The target is a cytochrome c domain-containing protein from Pseudomonadota.

Target sequence: MVLAGLSACSAAKQEPATADLQWAETSRPVNARLAESYERSCMVCHARNGSGAPLAGFAPHWKQRLEKGIDQLVQHASDGFNAMPAMGQCNDCSADDLRALTLFMARSGT

Starting minibinder: MFLIFIKEFKRLVKKGEDSEALQEVFIQTIREFIKTGEIKKLSDEDLKEITKELKEFLKELKKNGYKNKEIIEVLEELLEKLEEELERRKNQ

Here is the predicted structure of the unmutated complex.
Amino acid sequence: MVLAGLSACSAAKQEPATADLQWAETSRPVNARLAESYERSCMVCHARNGSGAPLAGFAPHWKQRLEKGIDQLVQHASDGFNAMPAMGQCNDCSADDLRALTLFMARSGT
Amino acid sequence: MFLIFIKEFKRLVKKGEDSEALQEVFIQTIREFIKTGEIKKLSDEDLKEITKELKEFLKELKKNGYKNKEIIEVLEELLEKLEEELERRKNQ
Repeated sequence: MVLAGLSACSAAKQEPATADLQWAETSRPVNARLAESYERSCMVCHARNGSGAPLAGFAPHWKQRLEKGIDQLVQHASDGFNAMPAMGQCNDCSADDLRALTLFMARSGT
Repeated sequence: MFLIFIKEFKRLVKKGEDSEALQEVFIQTIREFIKTGEIKKLSDEDLKEITKELKEFLKELKKNGYKNKEIIEVLEELLEKLEEELERRKNQ
């Protein structure tokens, strides 16, 4: 709700701005195979605001998650967690691929 | 956040879990961090701590004969830029 934006003094998180959404939509791992998997399996949820998933490259969504350790994040992605299906439905991803894709998304795009 | 990113990659290297795919993502991230001027946005505390962490990490990588020279190269470039920014701030 728009009214929630007036409570900025208590909020640690910001809403994604246009630049954050553009980064999430356009940025890819430079590895072509990884980029193909990312486009197919991750972007539908992580490259758009409003999906409920943390937005790729938007640090406020990822900071607390990453503070718990990348191993926990990868374990959740591998087994499925909340609304995220097992392996993110990436049928050809290895555990190493998931680790790399998770770190790519958890980086700061700004 | 950037410090957390560095520490997590370092931890994965120590565990031998830094796949080629992960190494490529790390290199990409560091190069973009340098290119986009993010170093100048670091707090004084983060700048100092990241610089210290990076010096230690580079020493360990070289001591252990780390294979991916591009990782060492990009971290050396980052360290150089961080030290330049530290020096710039000392002159203020």

All structures and outcomes here are computed predictions of the binding interface, not measurements.

## Two glutamates in helix 2

Does E24->G + E32->L improve binding to the target? No, predicted binding is far worse. In the parent sequence, E24 hydrogen-bonds to target N31 and E32 forms a salt bridge with target R107. Neither new side chain can do the same, and the mutant has no reliable docked position.

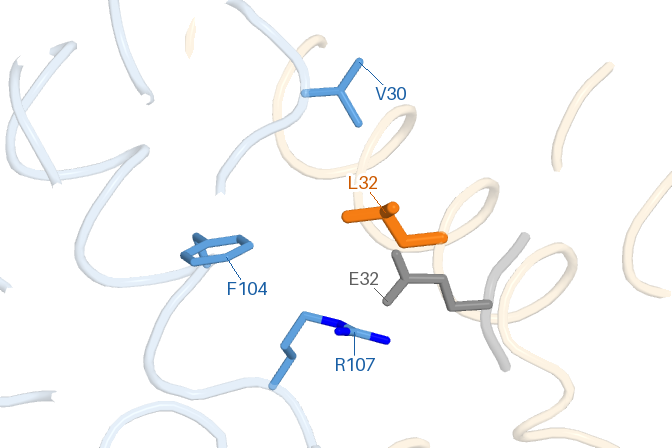
E32->L near target V30, F104 and R107, with the old side chain gray, the new one orange and target residues blue. Here and below, any dashes link polar atoms that lie close in one sampled model; the description keeps to bonds found in a majority of the models.

## A pair of methionines

How does predicted affinity change with F5->M + Q28->M? It falls sharply, leaving the binding mode uncertain. The binder's F5 rests against target L103, while Q28 hydrogen-bonds to the backbone of target R28 and V30. Methionine offers neither the flat ring nor the amide, so either loss could matter.

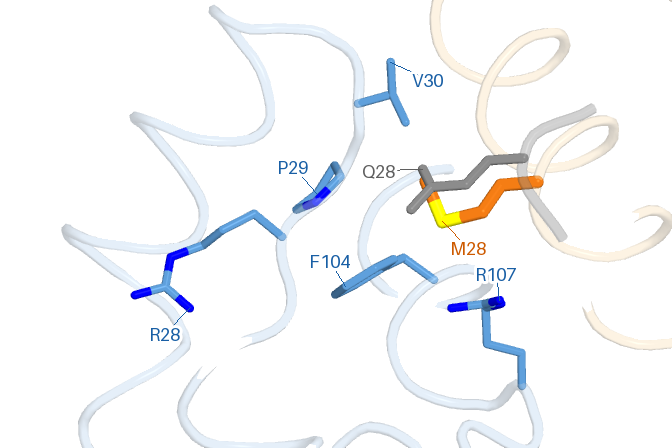
Q28->M beside target R28, P29, V30 and R107.

## Positions 4 and 21

Could I4->L + A21->G weaken the interaction? Unlikely; it should strengthen it. L4 keeps isoleucine's contacts with target L66 and E67, while G21 only grazes target L34. Elsewhere, binder M1 gains contact with target S108, and F5 with R107, suggesting a subtly better fit. This mutant becomes the parent sequence.

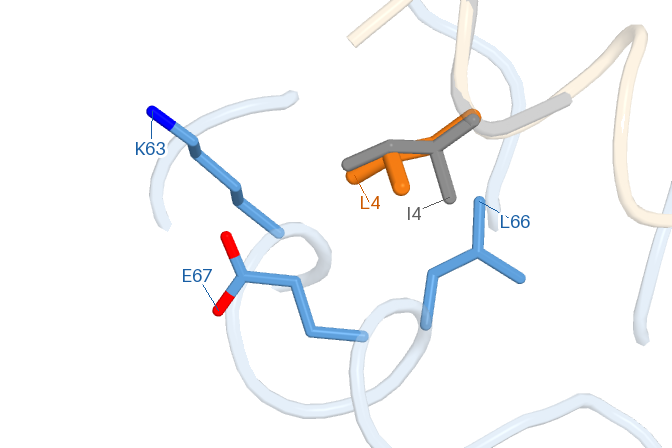
I4->L next to target K63, L66 and E67.

## Aliphatic side chains along helix 2

What does G21->L + L22->I + Q28->V do to the bound state? It is predicted to destabilise it. L21 reaches target N31, but the binder's E24 loses its hydrogen bond there. I22 still lies against target A100 and L103, while V28 touches V30 without glutamine's backbone bonds. The added hydrophobic surface apparently fails to repay the lost polar contacts.

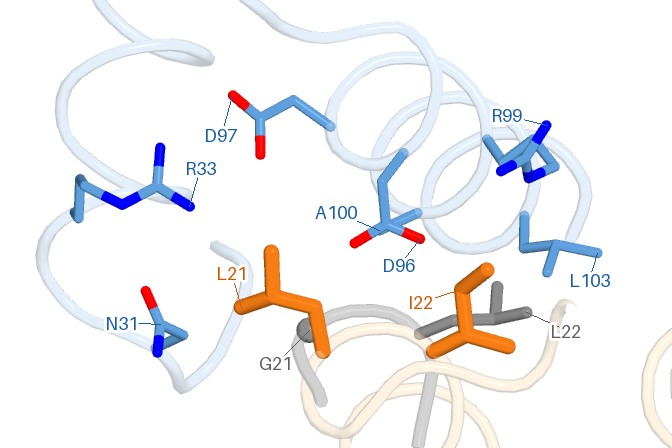
L22->I and G21->L among target N31, R99, A100 and L103.

## Positions 4, 5 and 22

Would L4->Q + F5->I + L22->H tighten or loosen the grip? Loosen it, by prediction. The binder shifts, Q4 barely reaches the target, and I5 keeps target L103 but loses R107. H22 leaves target A100 and L103 for D96 and a hydrogen bond to D97, probably a poor trade for leucine's nonpolar packing.

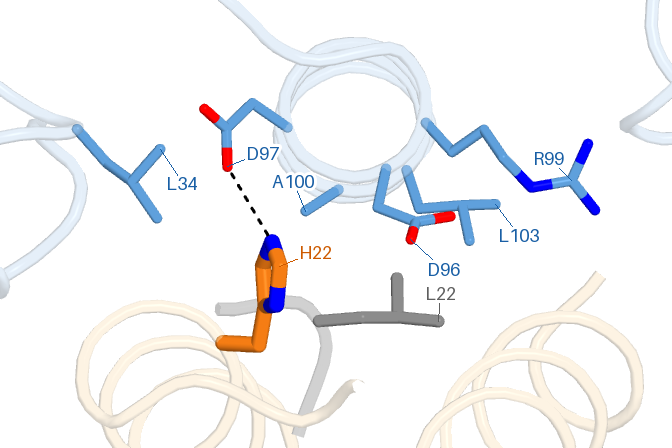
L22->H near target D96, D97, A100 and L103.

## Moving the phenylalanines

Does F5->T + E8->F + F33->M improve binding? No, it is predicted to be much worse, with no dependable placement. Threonine is short for F5's reach to target L103 and R107, and phenylalanine cannot make E8's hydrogen bond to the backbone of target I70. Binder F33 has no steady target contact to lose.

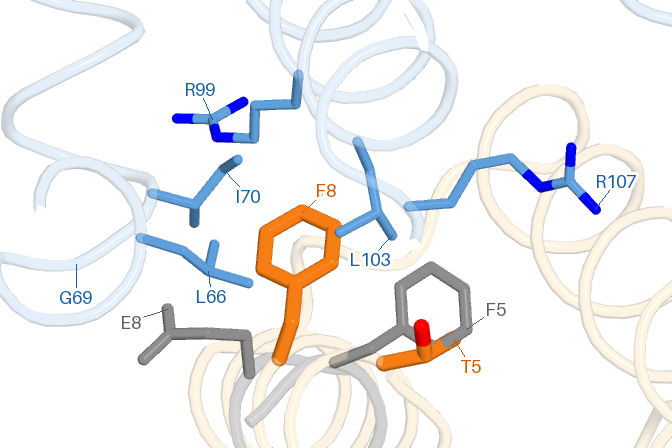
E8->F and F5->T, overlaid on the earlier pose, near target L66, I70, L103 and R107.

## The N-terminus and helix 3

What happens to predicted affinity with M1->N + F57->I? It drops steeply. The binder's M1 nestles among target A59, W62, K63, L66 and S108, whereas the shorter, polar asparagine only brushes A59 and K63. Binder E8 also loses its backbone hydrogen bond. Position 57 sits away from the target, though it could affect the fold.

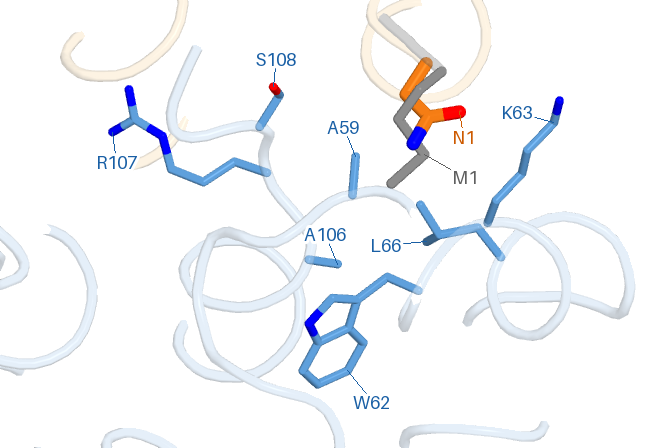
M1->N beside target A59, W62, K63 and L66.

## Lysine and tyrosine

Could F5->K + L22->Y weaken the interaction? Yes, probably severely, and no convincing complex emerges. Both parent residues lean on target L103. Lysine would bring positive charge near target R107, and tyrosine may be too bulky for leucine's place against A100.

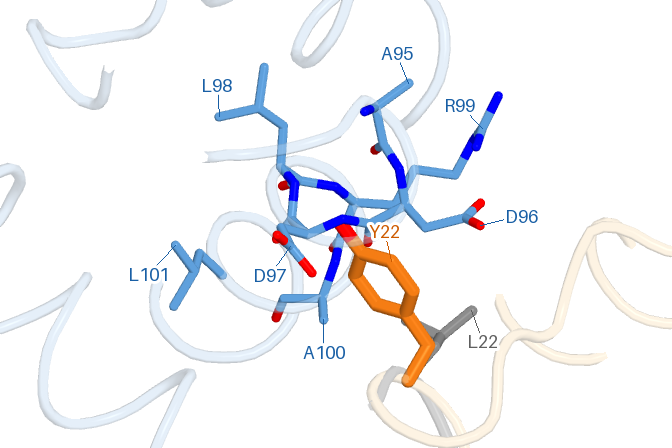
L22->Y, overlaid on the earlier pose, near target D96, R99 and A100.

## Positions 5, 28 and 38

How does F5->D + Q28->W + E38->H affect the bound state? It is strongly destabilised in the prediction, with no trustworthy docking. Aspartate puts a charge where F5 meets target L103, and tryptophan is unlikely to reproduce Q28's backbone bonds. Any effect at E38, which touches target T110, is obscured.

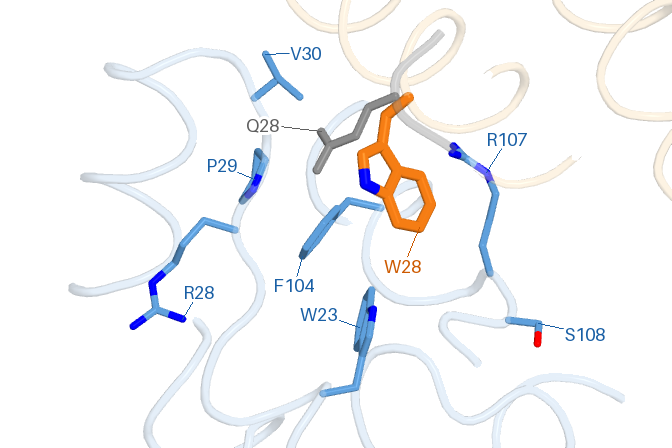
Q28->W near target R28, P29, V30 and F104.

## Valine and arginine

Would M1->V + Q28->R tighten or loosen the grip? The prediction is a much looser grip and an unresolved position. Valine lacks methionine's reach into the patch around target W62. Arginine can donate hydrogen bonds, but may be too long to replace Q28 against the target's R28–V30 loop.

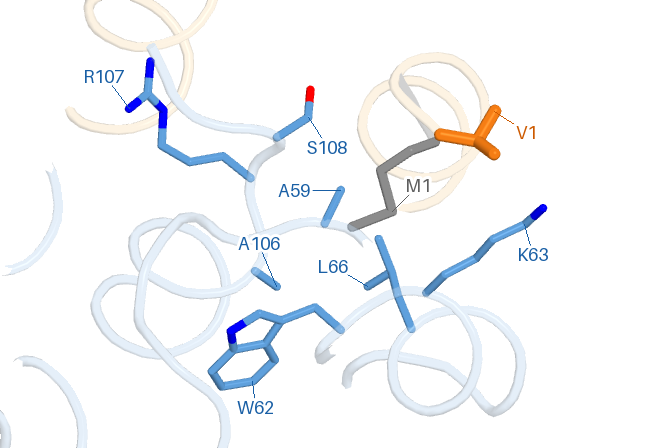
M1->V, overlaid on the earlier pose, near target A59, W62, K63 and L66.

## Leucine and lysine

Does M1->L + E8->K improve binding? No, predicted binding is far weaker, and the binder cannot be placed reliably. Leucine keeps M1's hydrophobicity but adds a branch. Lysine cannot accept a hydrogen bond from the backbone of target I70 as glutamate can, which may be the larger loss.

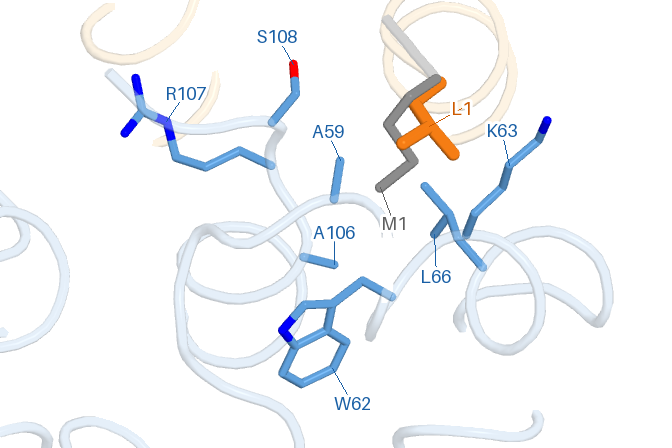
M1->L, overlaid on the earlier pose, beside target A59, W62, K63 and L66.

## Positions 12 and 38

How does predicted affinity respond to L12->A + E38->M? It rises. A12 gives up leucine's contact with target I70, M38 touches target T110 as glutamate did, and binder L22 regains contact with target R99. These contacts do not clearly explain the gain. Both mutations join the parent sequence.

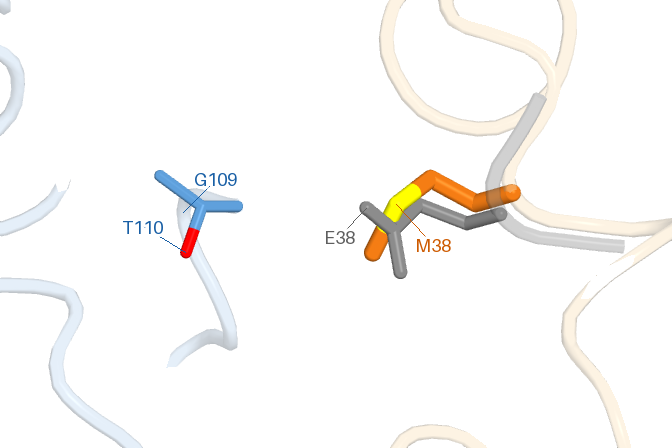
E38->M beside target G109 and T110.

## Relocating a negative charge

Could E17->A + T29->D weaken the interaction? Yes, it likely does. D29 gains a salt bridge to target R107, but binder F5 loses contact with that arginine. A17 gives up both a salt bridge and packing with target R99, and the new charge pair apparently cannot compensate.

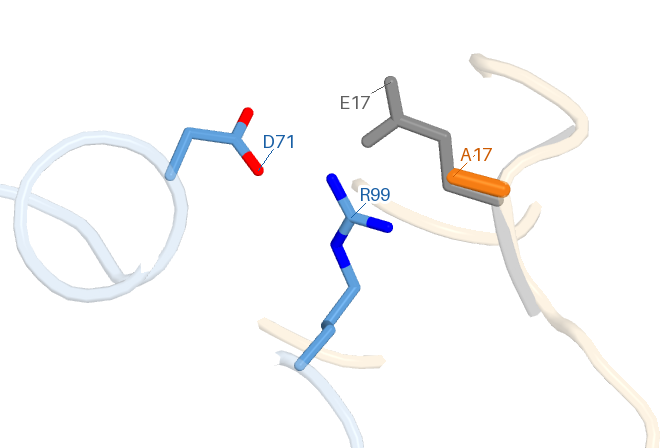
E17->A near target D71 and R99.

## Three polar positions

What is the impact of E8->D + S19->L + E24->N on the bound state? It is predicted to be greatly destabilised, leaving the orientation in doubt. The shorter D8 and N24 may fall short of their hydrogen-bond partners, the target's I70 backbone and N31. Leucine also replaces a small polar residue beside target D96.

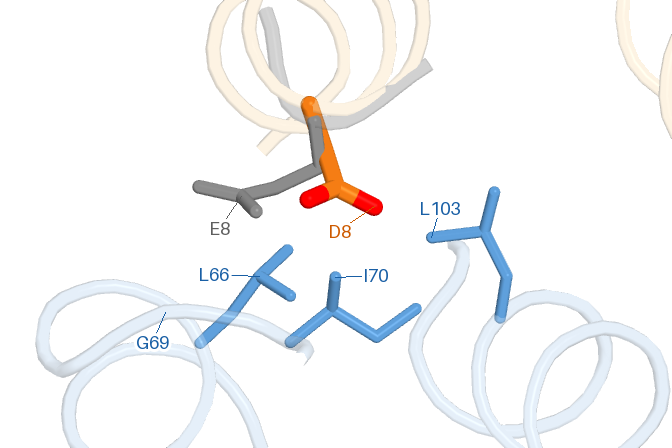
E8->D, overlaid on the earlier pose, near target L66, G69 and I70.

## Positions 4 and 17

Would L4->M + E17->N tighten or loosen the grip? Neither, likely. M4 covers target L66 and E67 as leucine does. N17 still lies against target R99, shedding both the salt bridge and an unfavourable approach to target D71, changes that may cancel. The parent sequence stays.

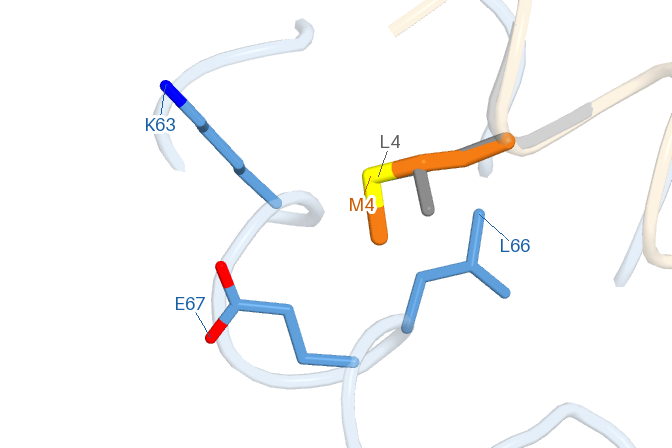
L4->M next to target K63, L66 and E67.

## Positions 12, 17 and 41

Does A12->L + E17->Y + K41->R improve binding? Yes, predicted binding improves. The restored L12 contacts target I70 and D71. Y17 lies against target D71 and R99 without glutamate's like-charge conflict, and R41 hydrogen-bonds to the backbone of target T110, which lysine scarcely reached. Any of these could contribute, and all are kept.

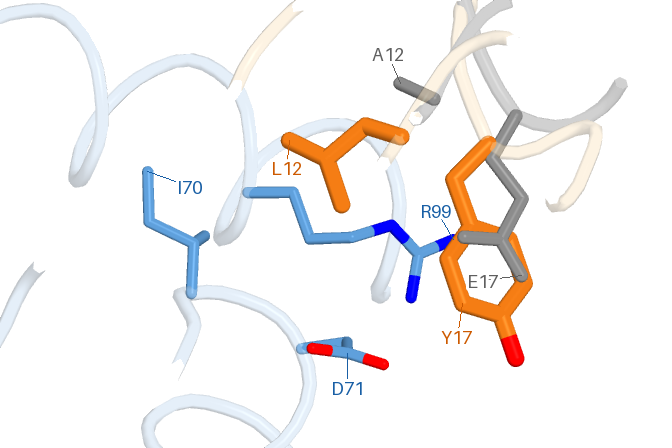
E17->Y and A12->L against target I70, D71 and R99.

## What this target wants

The best design carries I4->L + E17->Y + A21->G + E38->M + K41->R and is predicted to bind far better than the start, with a confidently modelled interface.

Final sequence: MFLLFIKEFKRLVKKGYDSEGLQEVFIQTIREFIKTGMIKRLSDEDLKEITKELKEFLKELKKNGYKNKEIIEVLEELLEKLEEELERRKNQ

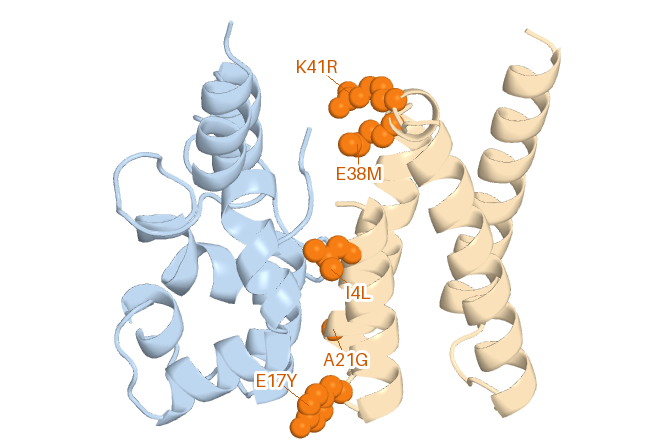
The final complex, with the target pale blue, the binder pale orange and side chains that differ from the start as orange spheres.

Every mutant combines changes, so individual preferences are inferences. The predictions favor hydrophobic packing: binder M1 against target W62, leucine or methionine at position 4 near E67, and F5, L22 and V25 around L103.

They also favor keeping polar side chains of the right reach: binder E8 and Q28 for the target backbone, E24 for N31, E32 for R107, and R11 and K15, never varied, for D71. At the edges, the best design places Y17 against target R99, and M38 and R41 at T110.

Avoid shortening or branching M1, putting charge at position 5, crowding position 22, or giving up the backbone hydrogen bonds. Every mutant altering binder position 1, 5, 8, 22, 24 or 28 is predicted to bind worse.